# Mutating a nanobody against an Algoriphagus SRPBCC family protein

Target, an SRPBCC family protein from Algoriphagus (possibly one domain of it): MEKTIVTVTLPIPMDKAWEVIGAVGGVDTWSPIIKSCRIESTREGGLKRYCSAEQGELIEKILLLDHQNHVLSYAITEQPILPVSSLVSTIEVSGDDFQAVIKTTSTFEVNDGANPVEIKSMIEQIYTGSYAGIAALVTQAA

Starting binder, a 114-residue nanobody (VHH): QVQLVESGGGLVQAEGSLRLSCLVSGDTFGSFALGWYRQAPGKQREFVARIWSKGPTLYADSVRGRFTISKDNSKKTLYLQMGSLQPEDTAVYYCRLVTKPGYWGQGTQVTVSS

A model of the two together, with the target as the first chain:
Amino acid sequence: MEKTIVTVTLPIPMDKAWEVIGAVGGVDTWSPIIKSCRIESTREGGLKRYCSAEQGELIEKILLLDHQNHVLSYAITEQPILPVSSLVSTIEVSGDDFQAVIKTTSTFEVNDGANPVEIKSMIEQIYTGSYAGIAALVTQAA
Amino acid sequence: QVQLVESGGGLVQAEGSLRLSCLVSGDTFGSFALGWYRQAPGKQREFVARIWSKGPTLYADSVRGRFTISKDNSKKTLYLQMGSLQPEDTAVYYCRLVTKPGYWGQGTQVTVSS
Repeated sequence: MEKTIVTVTLPIPMDKAWEVIGAVGGVDTWSPIIKSCRIESTREGGLKRYCSAEQGELIEKILLLDHQNHVLSYAITEQPILPVSSLVSTIEVSGDDFQAVIKTTSTFEVNDGANPVEIKSMIEQIYTGSYAGIAALVTQAA
Repeated sequence: QVQLVESGGGLVQAEGSLRLSCLVSGDTFGSFALGWYRQAPGKQREFVARIWSKGPTLYADSVRGRFTISKDNSKKTLYLQMGSLQPEDTAVYYCRLVTKPGYWGQGTQVTVSS
């Protein structure tokens, strides 16, 4: 079991960052590697997120959506980007009126032959690059 | 502003090789991922390869083992070394700064004759 923690600070209000992340959908409006994104409700009242990436389809099961504490957690059950399995990511948004702090904790198993150091670097760069897109989206709307 | 300019396309025989270059203007070269894409006539543009700023690379299955993405930070240039070329590799090749919004080059034509 591998773990990464990626912390990104954006020069935008925390509540604006949470408006984007906590919407769950719309990932294609801020992530540079997602072409489209949709949400489906499950029979049990849960949510799934389907994203079309450049490399193929991602399917994500929403594990927690906590608007009070600004936490979104999801399991990526199918993804073509990284040589990993059992990928779970938890996003926590904090900060103030001037900056948002986005902490993303990911846990995963590394596929045989893959290099954990390279994978952690890819995860860091994926989230850092994606959250830069949130800042761009919020700034354009202002 | 960011500008990307591709070069190195041309006509090549099957099984041949070609090296594409993409010059990236401005200070963004080392900060973001860079990628190559291609569009064949009548088809949608498709992903070919990506290199993250810190080195990891990713390839489409159709080109893995035949193409190599690389970069030279001092020249602010992205490369695609294409080997074992086949007619189905014929396309306009584009480079991209992998951001949202994205920035694209104008494209360079690669034609592989049988």

The site had two main parts: target residues D28 to P32, where a helix ran into a loop, and a helical face carrying M122, Q125 and I126. The nanobody's CDR3 lay against the first and its CDR2 against the second. Binder Y37, F47, R50 and R96 also gathered around the target's E54, a loop residue.

Numbering is sequential along each chain and follows no antibody scheme. Every binding outcome here came from evaluating the interface of a predicted structure, so neither structures nor outcomes were measured. Each design was made from the best one so far, called the parent, and compared with it.

## Design 1: T99I

Binder T99, in CDR3, only grazed target P32. Replacing it with isoleucine was predicted to impair binding severely, and the variant could not be placed on the target with confidence.

Isoleucine keeps threonine's branched shape but loses its hydroxyl. So marginal a contact does not explain the result, though threonine may have helped shape the loop.

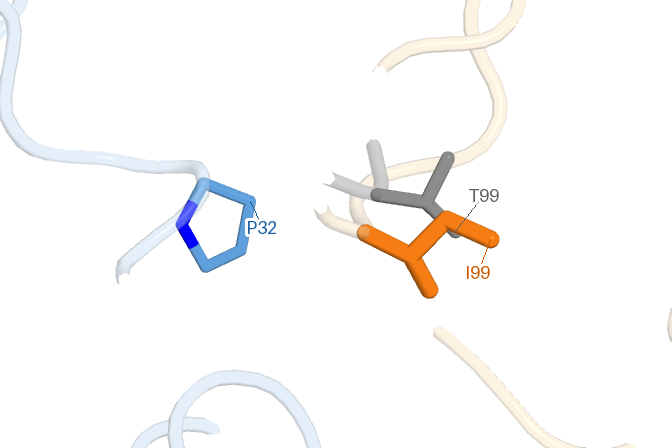
T99I beside target P32, with the old side chain in gray, the new one in orange and target residues in blue. Only one of the repeated predictions is pictured each time, with dashes for its possible hydrogen bonds; some don't hold up in repeat predictions, and the text doesn't count them.

## Design 2: W52F+S53E

In CDR2, W52 packed against target M122, Q125 and I126, while S53 made backbone and side-chain hydrogen bonds to Q125. The pair of mutations was predicted to improve binding, and this design became the parent.

F52 covered the same residues as tryptophan. E53 kept the backbone bond and rested against Q125, and binder L58 gained packing on target L82 and M122. The smaller ring may have let CDR2 settle more snugly on the helix, but the credit belongs to the pair.

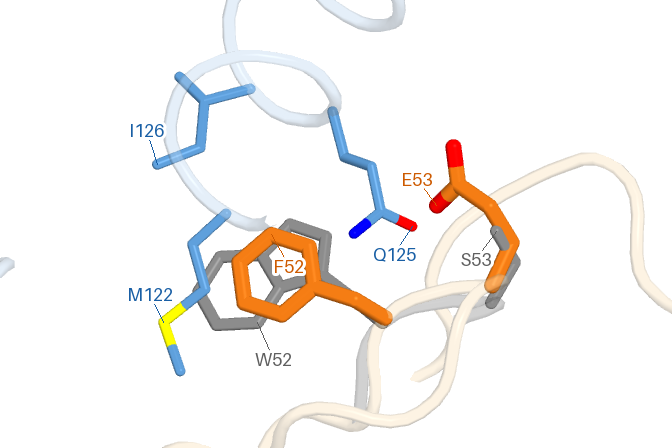
W52F+S53E with target M122, Q125 and I126.

## Design 3: F52Y+E53L

The parent's F52 lay on target M122, Q125 and I126, and E53 held Q125 through a backbone hydrogen bond and packing. With tyrosine and leucine in their places, predicted binding was greatly impaired.

Y52 touched the same residues, but L53 lost the bond and hardly reached Q125. Binder F32 gained contact with target P32, Q125 and I126, while L58 lost L82 and M122. This suggests a shifted binder whose new packing did not repay the losses.

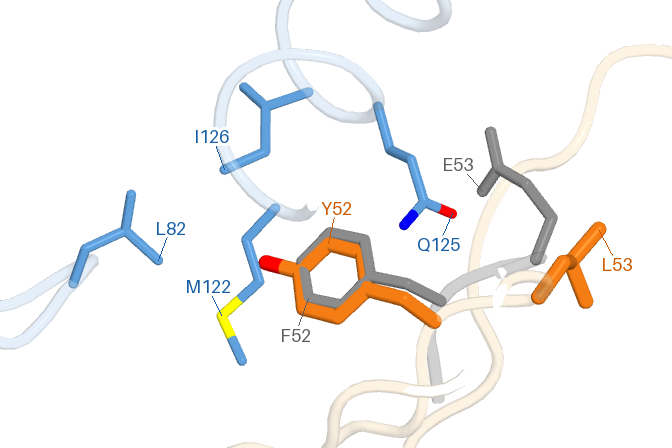
F52Y+E53L with target L82, M122, Q125 and I126.

## Design 4: L58K

Binder L58, in CDR2, sat against target L82 and M122. Lysine here was predicted to impair binding sharply.

No reliable complex emerged. Both target partners are hydrophobic, so a charged amine between them would probably give up water without finding a compensating partner.

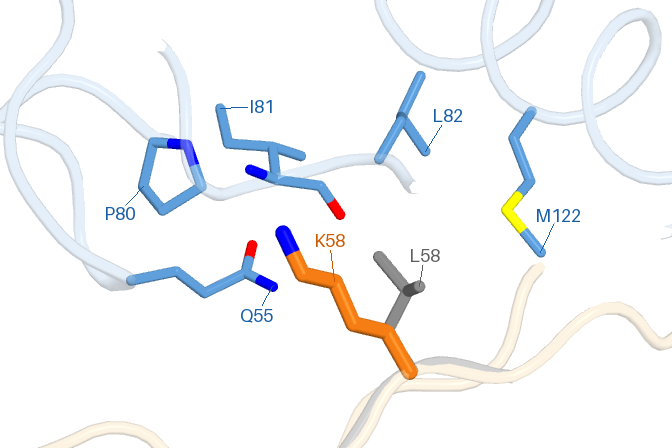
L58K overlaid on the parent's pose, near target Q55, I81, L82 and M122.

## Design 5: K54L+P56A

The parent's K54 formed a salt bridge with target E124, packed on Q125 and made a backbone hydrogen bond to it. Binder P56 rested on M122. Mutating both brought a large predicted impairment of binding.

The binding mode became uncertain. Leucine cannot form the salt bridge, and alanine lacks proline's hold on the backbone; either could have contributed.

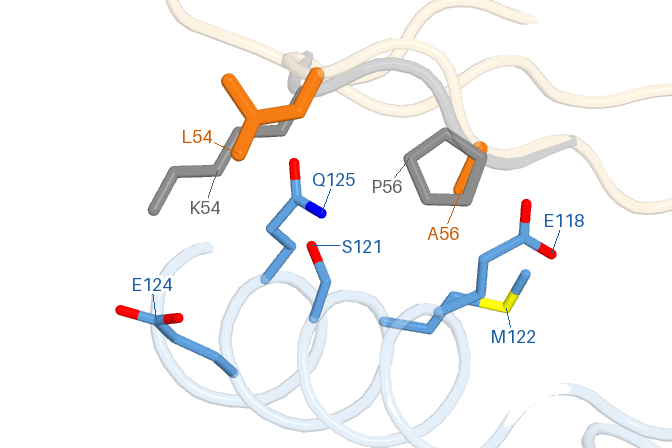
K54L+P56A overlaid on the parent's pose, near target S121, M122, E124 and Q125.

## Design 6: F52L

The ring of binder F52 covered target M122, Q125 and I126. Exchanging it for leucine alone was predicted to impair binding heavily, leaving the pose in doubt.

Hydrophobicity by itself was apparently not enough. A small, branched side chain probably could not cover this stretch of helix as a flat ring did.

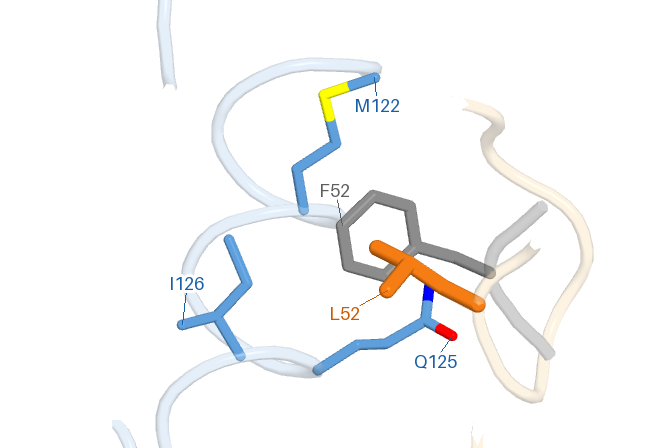
F52L with target M122, Q125 and I126.

## Design 7: P56D

Binder P56 packed on target M122, and its side chain had no way to hydrogen-bond. Aspartate at this position was predicted to improve binding, so it was carried forward with W52F+S53E as the new parent.

D56 kept the M122 contact and added hydrogen bonds to target S121 and Q125. A short carboxylate can accept bonds from a serine hydroxyl and a glutamine amide, so it likely made use of polar groups that proline could not engage.

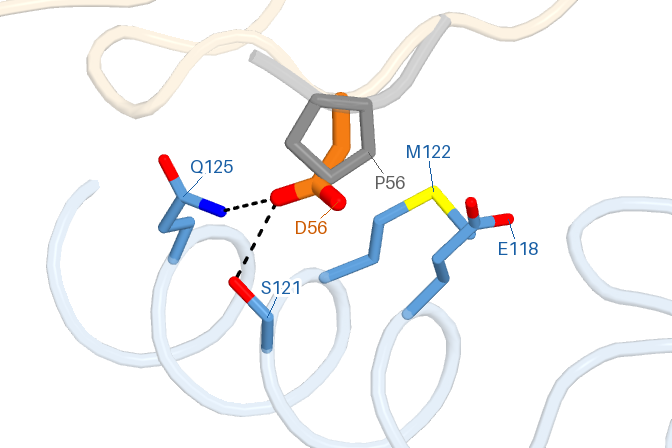
P56D with target E118, S121, M122 and Q125.

## Design 8: K100N

In CDR3, K100 lay along target T29, W30, S31 and P32 and hydrogen-bonded to the backbone of D28. Shortening it to asparagine was predicted to impair binding by a wide margin.

N100 bonded to the backbones of D28, T29 and S31 and still packed on W30 and P32, so extra hydrogen bonds did not make a better design. Lysine's long hydrocarbon stem may have mattered more, as may its positive charge, which would suit the exposed carbonyls at the end of a helix.

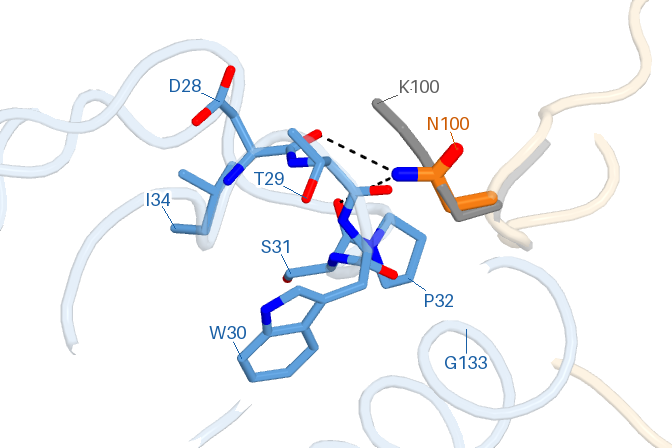
K100N with target D28, T29, W30, S31 and P32.

## Design 9: V98D+T99N

Binder V98 packed on target P32, which T99 only brushed. Making both more polar greatly impaired predicted binding.

No trustworthy pose was found. A carboxylate is a poor partner for a proline ring, which makes V98D a plausible cause, but the earlier T99I result means that T99N could also have been responsible.

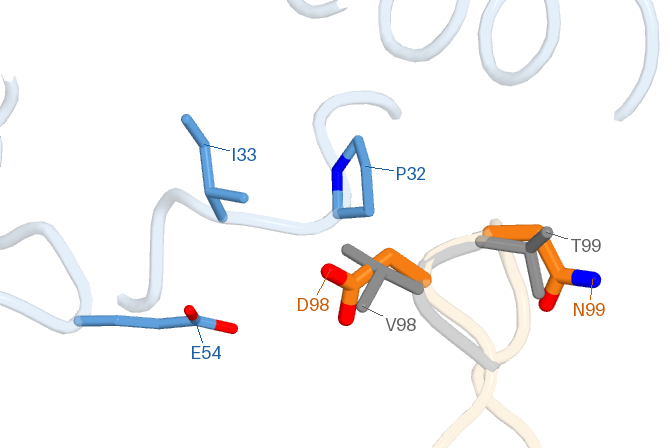
V98D+T99N overlaid on the parent's pose, near target P32, I33 and E54.

## Design 10: K54W+R96Y

Binder K54 paired with target E124 and held Q125. Binder R96, in CDR3, formed a salt bridge with target E54 and a hydrogen bond to the backbone of P32. Putting aromatics at both positions was predicted to impair binding drastically.

The complex could not be modelled with confidence. Each mutation removed a positive partner for a target glutamate and added a bulky ring, and their effects could not be separated.

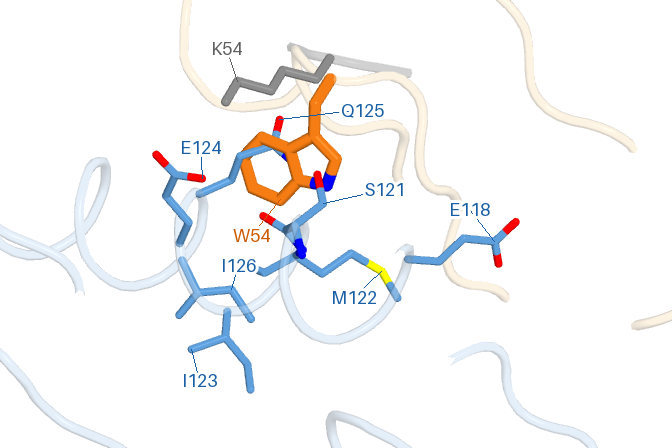
K54W overlaid on the parent's pose, along the target helix from E118 to I126.

## Design 11: F52R

Binder F52 supplied the nonpolar cover for target M122 and I126 and also touched Q125. With arginine there, the prediction was for severely impaired binding and no dependable pose.

Arginine has a flat end too, but it is charged and sits on a flexible stem. It probably suited the methionine and isoleucine poorly.

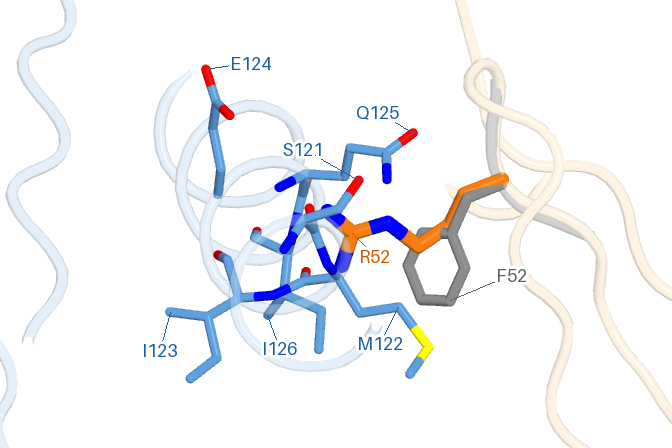
F52R overlaid on the parent's pose, along target S121 to I126.

## Design 12: T99W

Binder T99 still made only glancing contact with target P32. The much larger tryptophan was predicted to impair binding strongly, and the binder's placement became unclear.

Both single mutations here had now failed, one close to threonine in size and one far bigger. The contacts offer no explanation, although both removed a hydroxyl that may have supported CDR3.

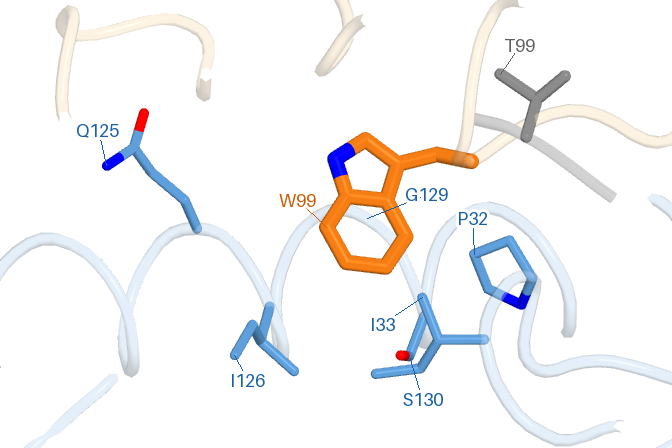
T99W overlaid on the parent's pose, near target P32, I33, Q125 and I126.

## Design 13: E53S+T57F

Binder E53 packed on target Q125 and bonded to it through the backbone, while T57 scarcely touched M122. Restoring the original serine and adding phenylalanine at 57 was predicted to impair binding substantially.

S53 regained its side-chain hydrogen bond to Q125 and kept the backbone one, while F57 remained at the fringe of M122. These contacts do not account for the drop, and with T57F present, it did not show that glutamate beat serine.

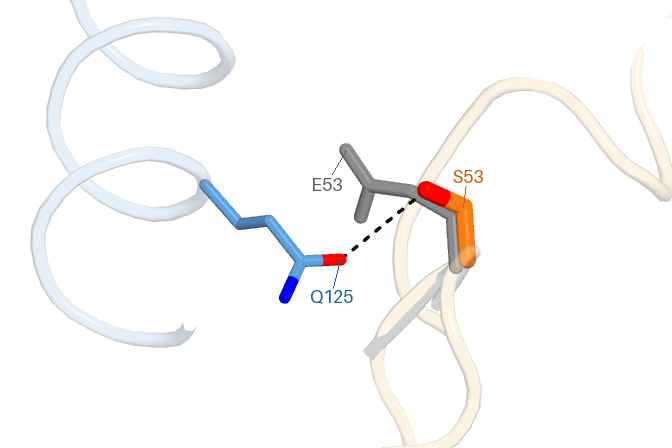
E53S beside target Q125.

## Design 14: E53N+V98A

These mutations touched both parts of the site, where binder E53 held target Q125 and V98 rested on target P32. Together they caused a steep predicted impairment of binding, with no convincing pose.

Both side chains became shorter, so packing may have thinned on the helix and the loop at once.

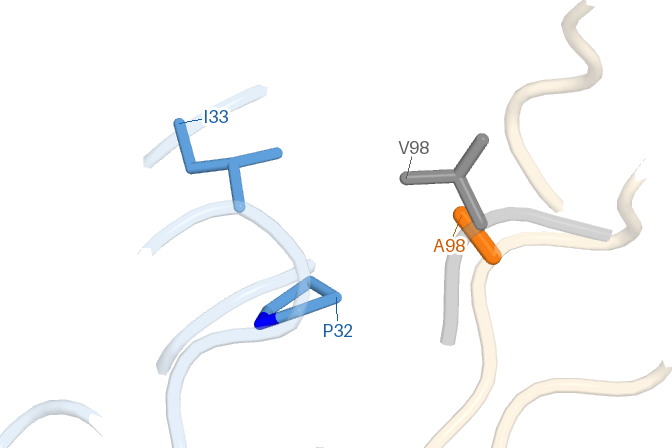
V98A overlaid on the parent's pose, near target P32 and I33.

## Design 15: F52M+E53I

Binder F52 and E53 shared target Q125, with the ring also reaching M122 and I126. Methionine and isoleucine in their places were predicted to impair binding badly.

The model did not settle on a clear binding mode. Loss of the ring would fit the F52L result, though a branched, nonpolar residue at 53 may also have disturbed the loop.

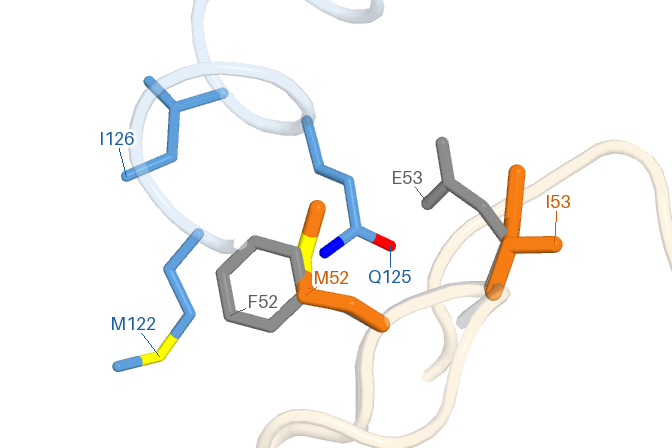
F52M+E53I overlaid on the parent's pose, near target M122, Q125 and I126.

## Design 16: L58F

Binder L58 bridged target L82 and M122. Phenylalanine kept the position hydrophobic and made it larger. Binding was predicted to be greatly impaired, and the pose was unreliable.

Taken with L58K, this suggests that the spot needed leucine's size and shape as well as its nonpolar character.

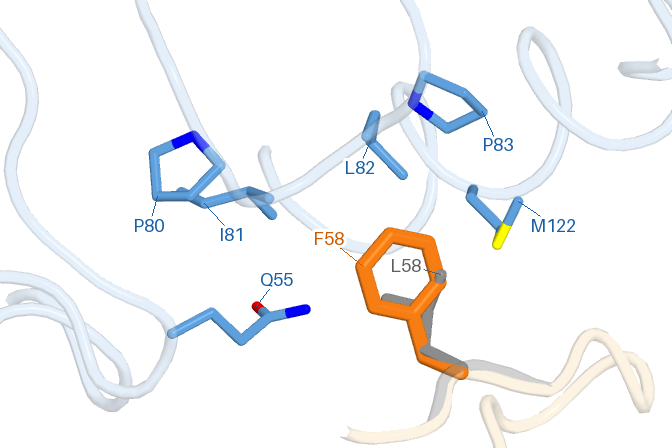
L58F overlaid on the parent's pose, near target Q55, I81, L82 and M122.

## Design 17: F52Y

Tyrosine, this time alone, added just a hydroxyl to the binder ring lying on target M122, Q125 and I126. It was predicted to impair binding severely, without a credible pose.

The hydroxyl may have been crowded or buried without a partner. Tyrosine could therefore have been enough to explain design 3, although that design had a different parent.

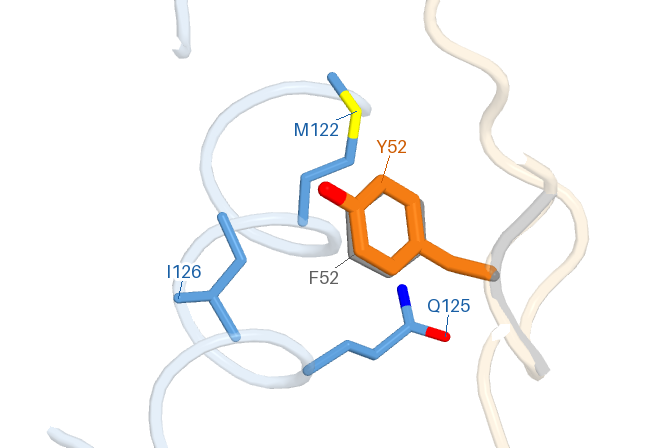
F52Y overlaid on the parent's pose, near target M122, Q125 and I126.

## Design 18: E53T+V98M

In the parent, E53 packed on and bonded to target Q125, and V98 packed on target P32. Threonine and methionine at these positions were predicted to impair binding markedly.

T53 lost the backbone bond and only skimmed Q125, while M98 made faint contact with target P32 and I33. Binder K100 gained a hydrogen bond to the backbone of target I34, which apparently did not offset the looser fit in both places.

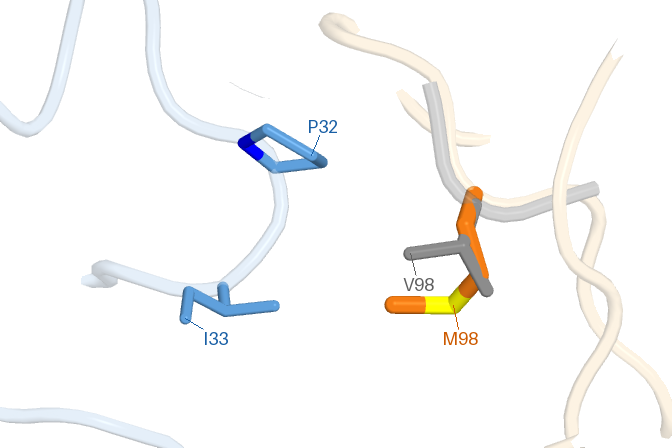
V98M near target P32 and I33.

## The best design

Design 7, carrying W52F+S53E+P56D, was the best overall: QVQLVESGGGLVQAEGSLRLSCLVSGDTFGSFALGWYRQAPGKQREFVARIFEKGDTLYADSVRGRFTISKDNSKKTLYLQMGSLQPEDTAVYYCRLVTKPGYWGQGTQVTVSS

Its modelled interface was confident, and it was predicted to improve binding greatly over the starting nanobody. All the retained mutations lay in CDR2.

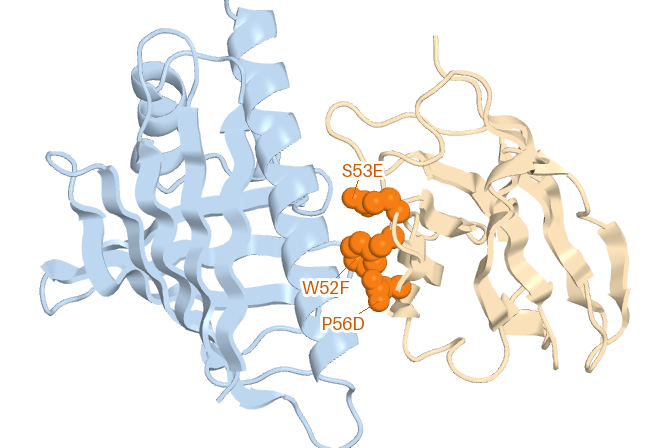
The final complex, with the target in pale blue, the binder in pale orange and the side chains that differ from the start as orange spheres.

## What this target wants from a binder

On the target helix, the predictions favored phenylalanine at binder position 52 over M122, Q125 and I126, and leucine at 58 against L82 and M122. Around this nonpolar core they favored polar partners, most clearly D56 bonding to target S121 and Q125. Binder E53 on Q125 and K54 paired with E124 belonged to the best arrangement, but neither was changed alone.

At the target's D28 to P32 stretch, the predictions favored the long, positive K100 and an unchanged T99, despite its minimal contact. V98 on target P32 and R96 between P32 and target E54 were also worth keeping, though they were tested only in pairs. Binder Y37, F47 and R50 surrounded target E54 as well, but were never mutated.

The predictions argued against leucine, arginine or tyrosine at 52, charge or extra bulk at 58, large hydrophobics at 99 and asparagine at 100. They favored a close fit in shape, with hydrogen bonds added where the existing packing could be kept.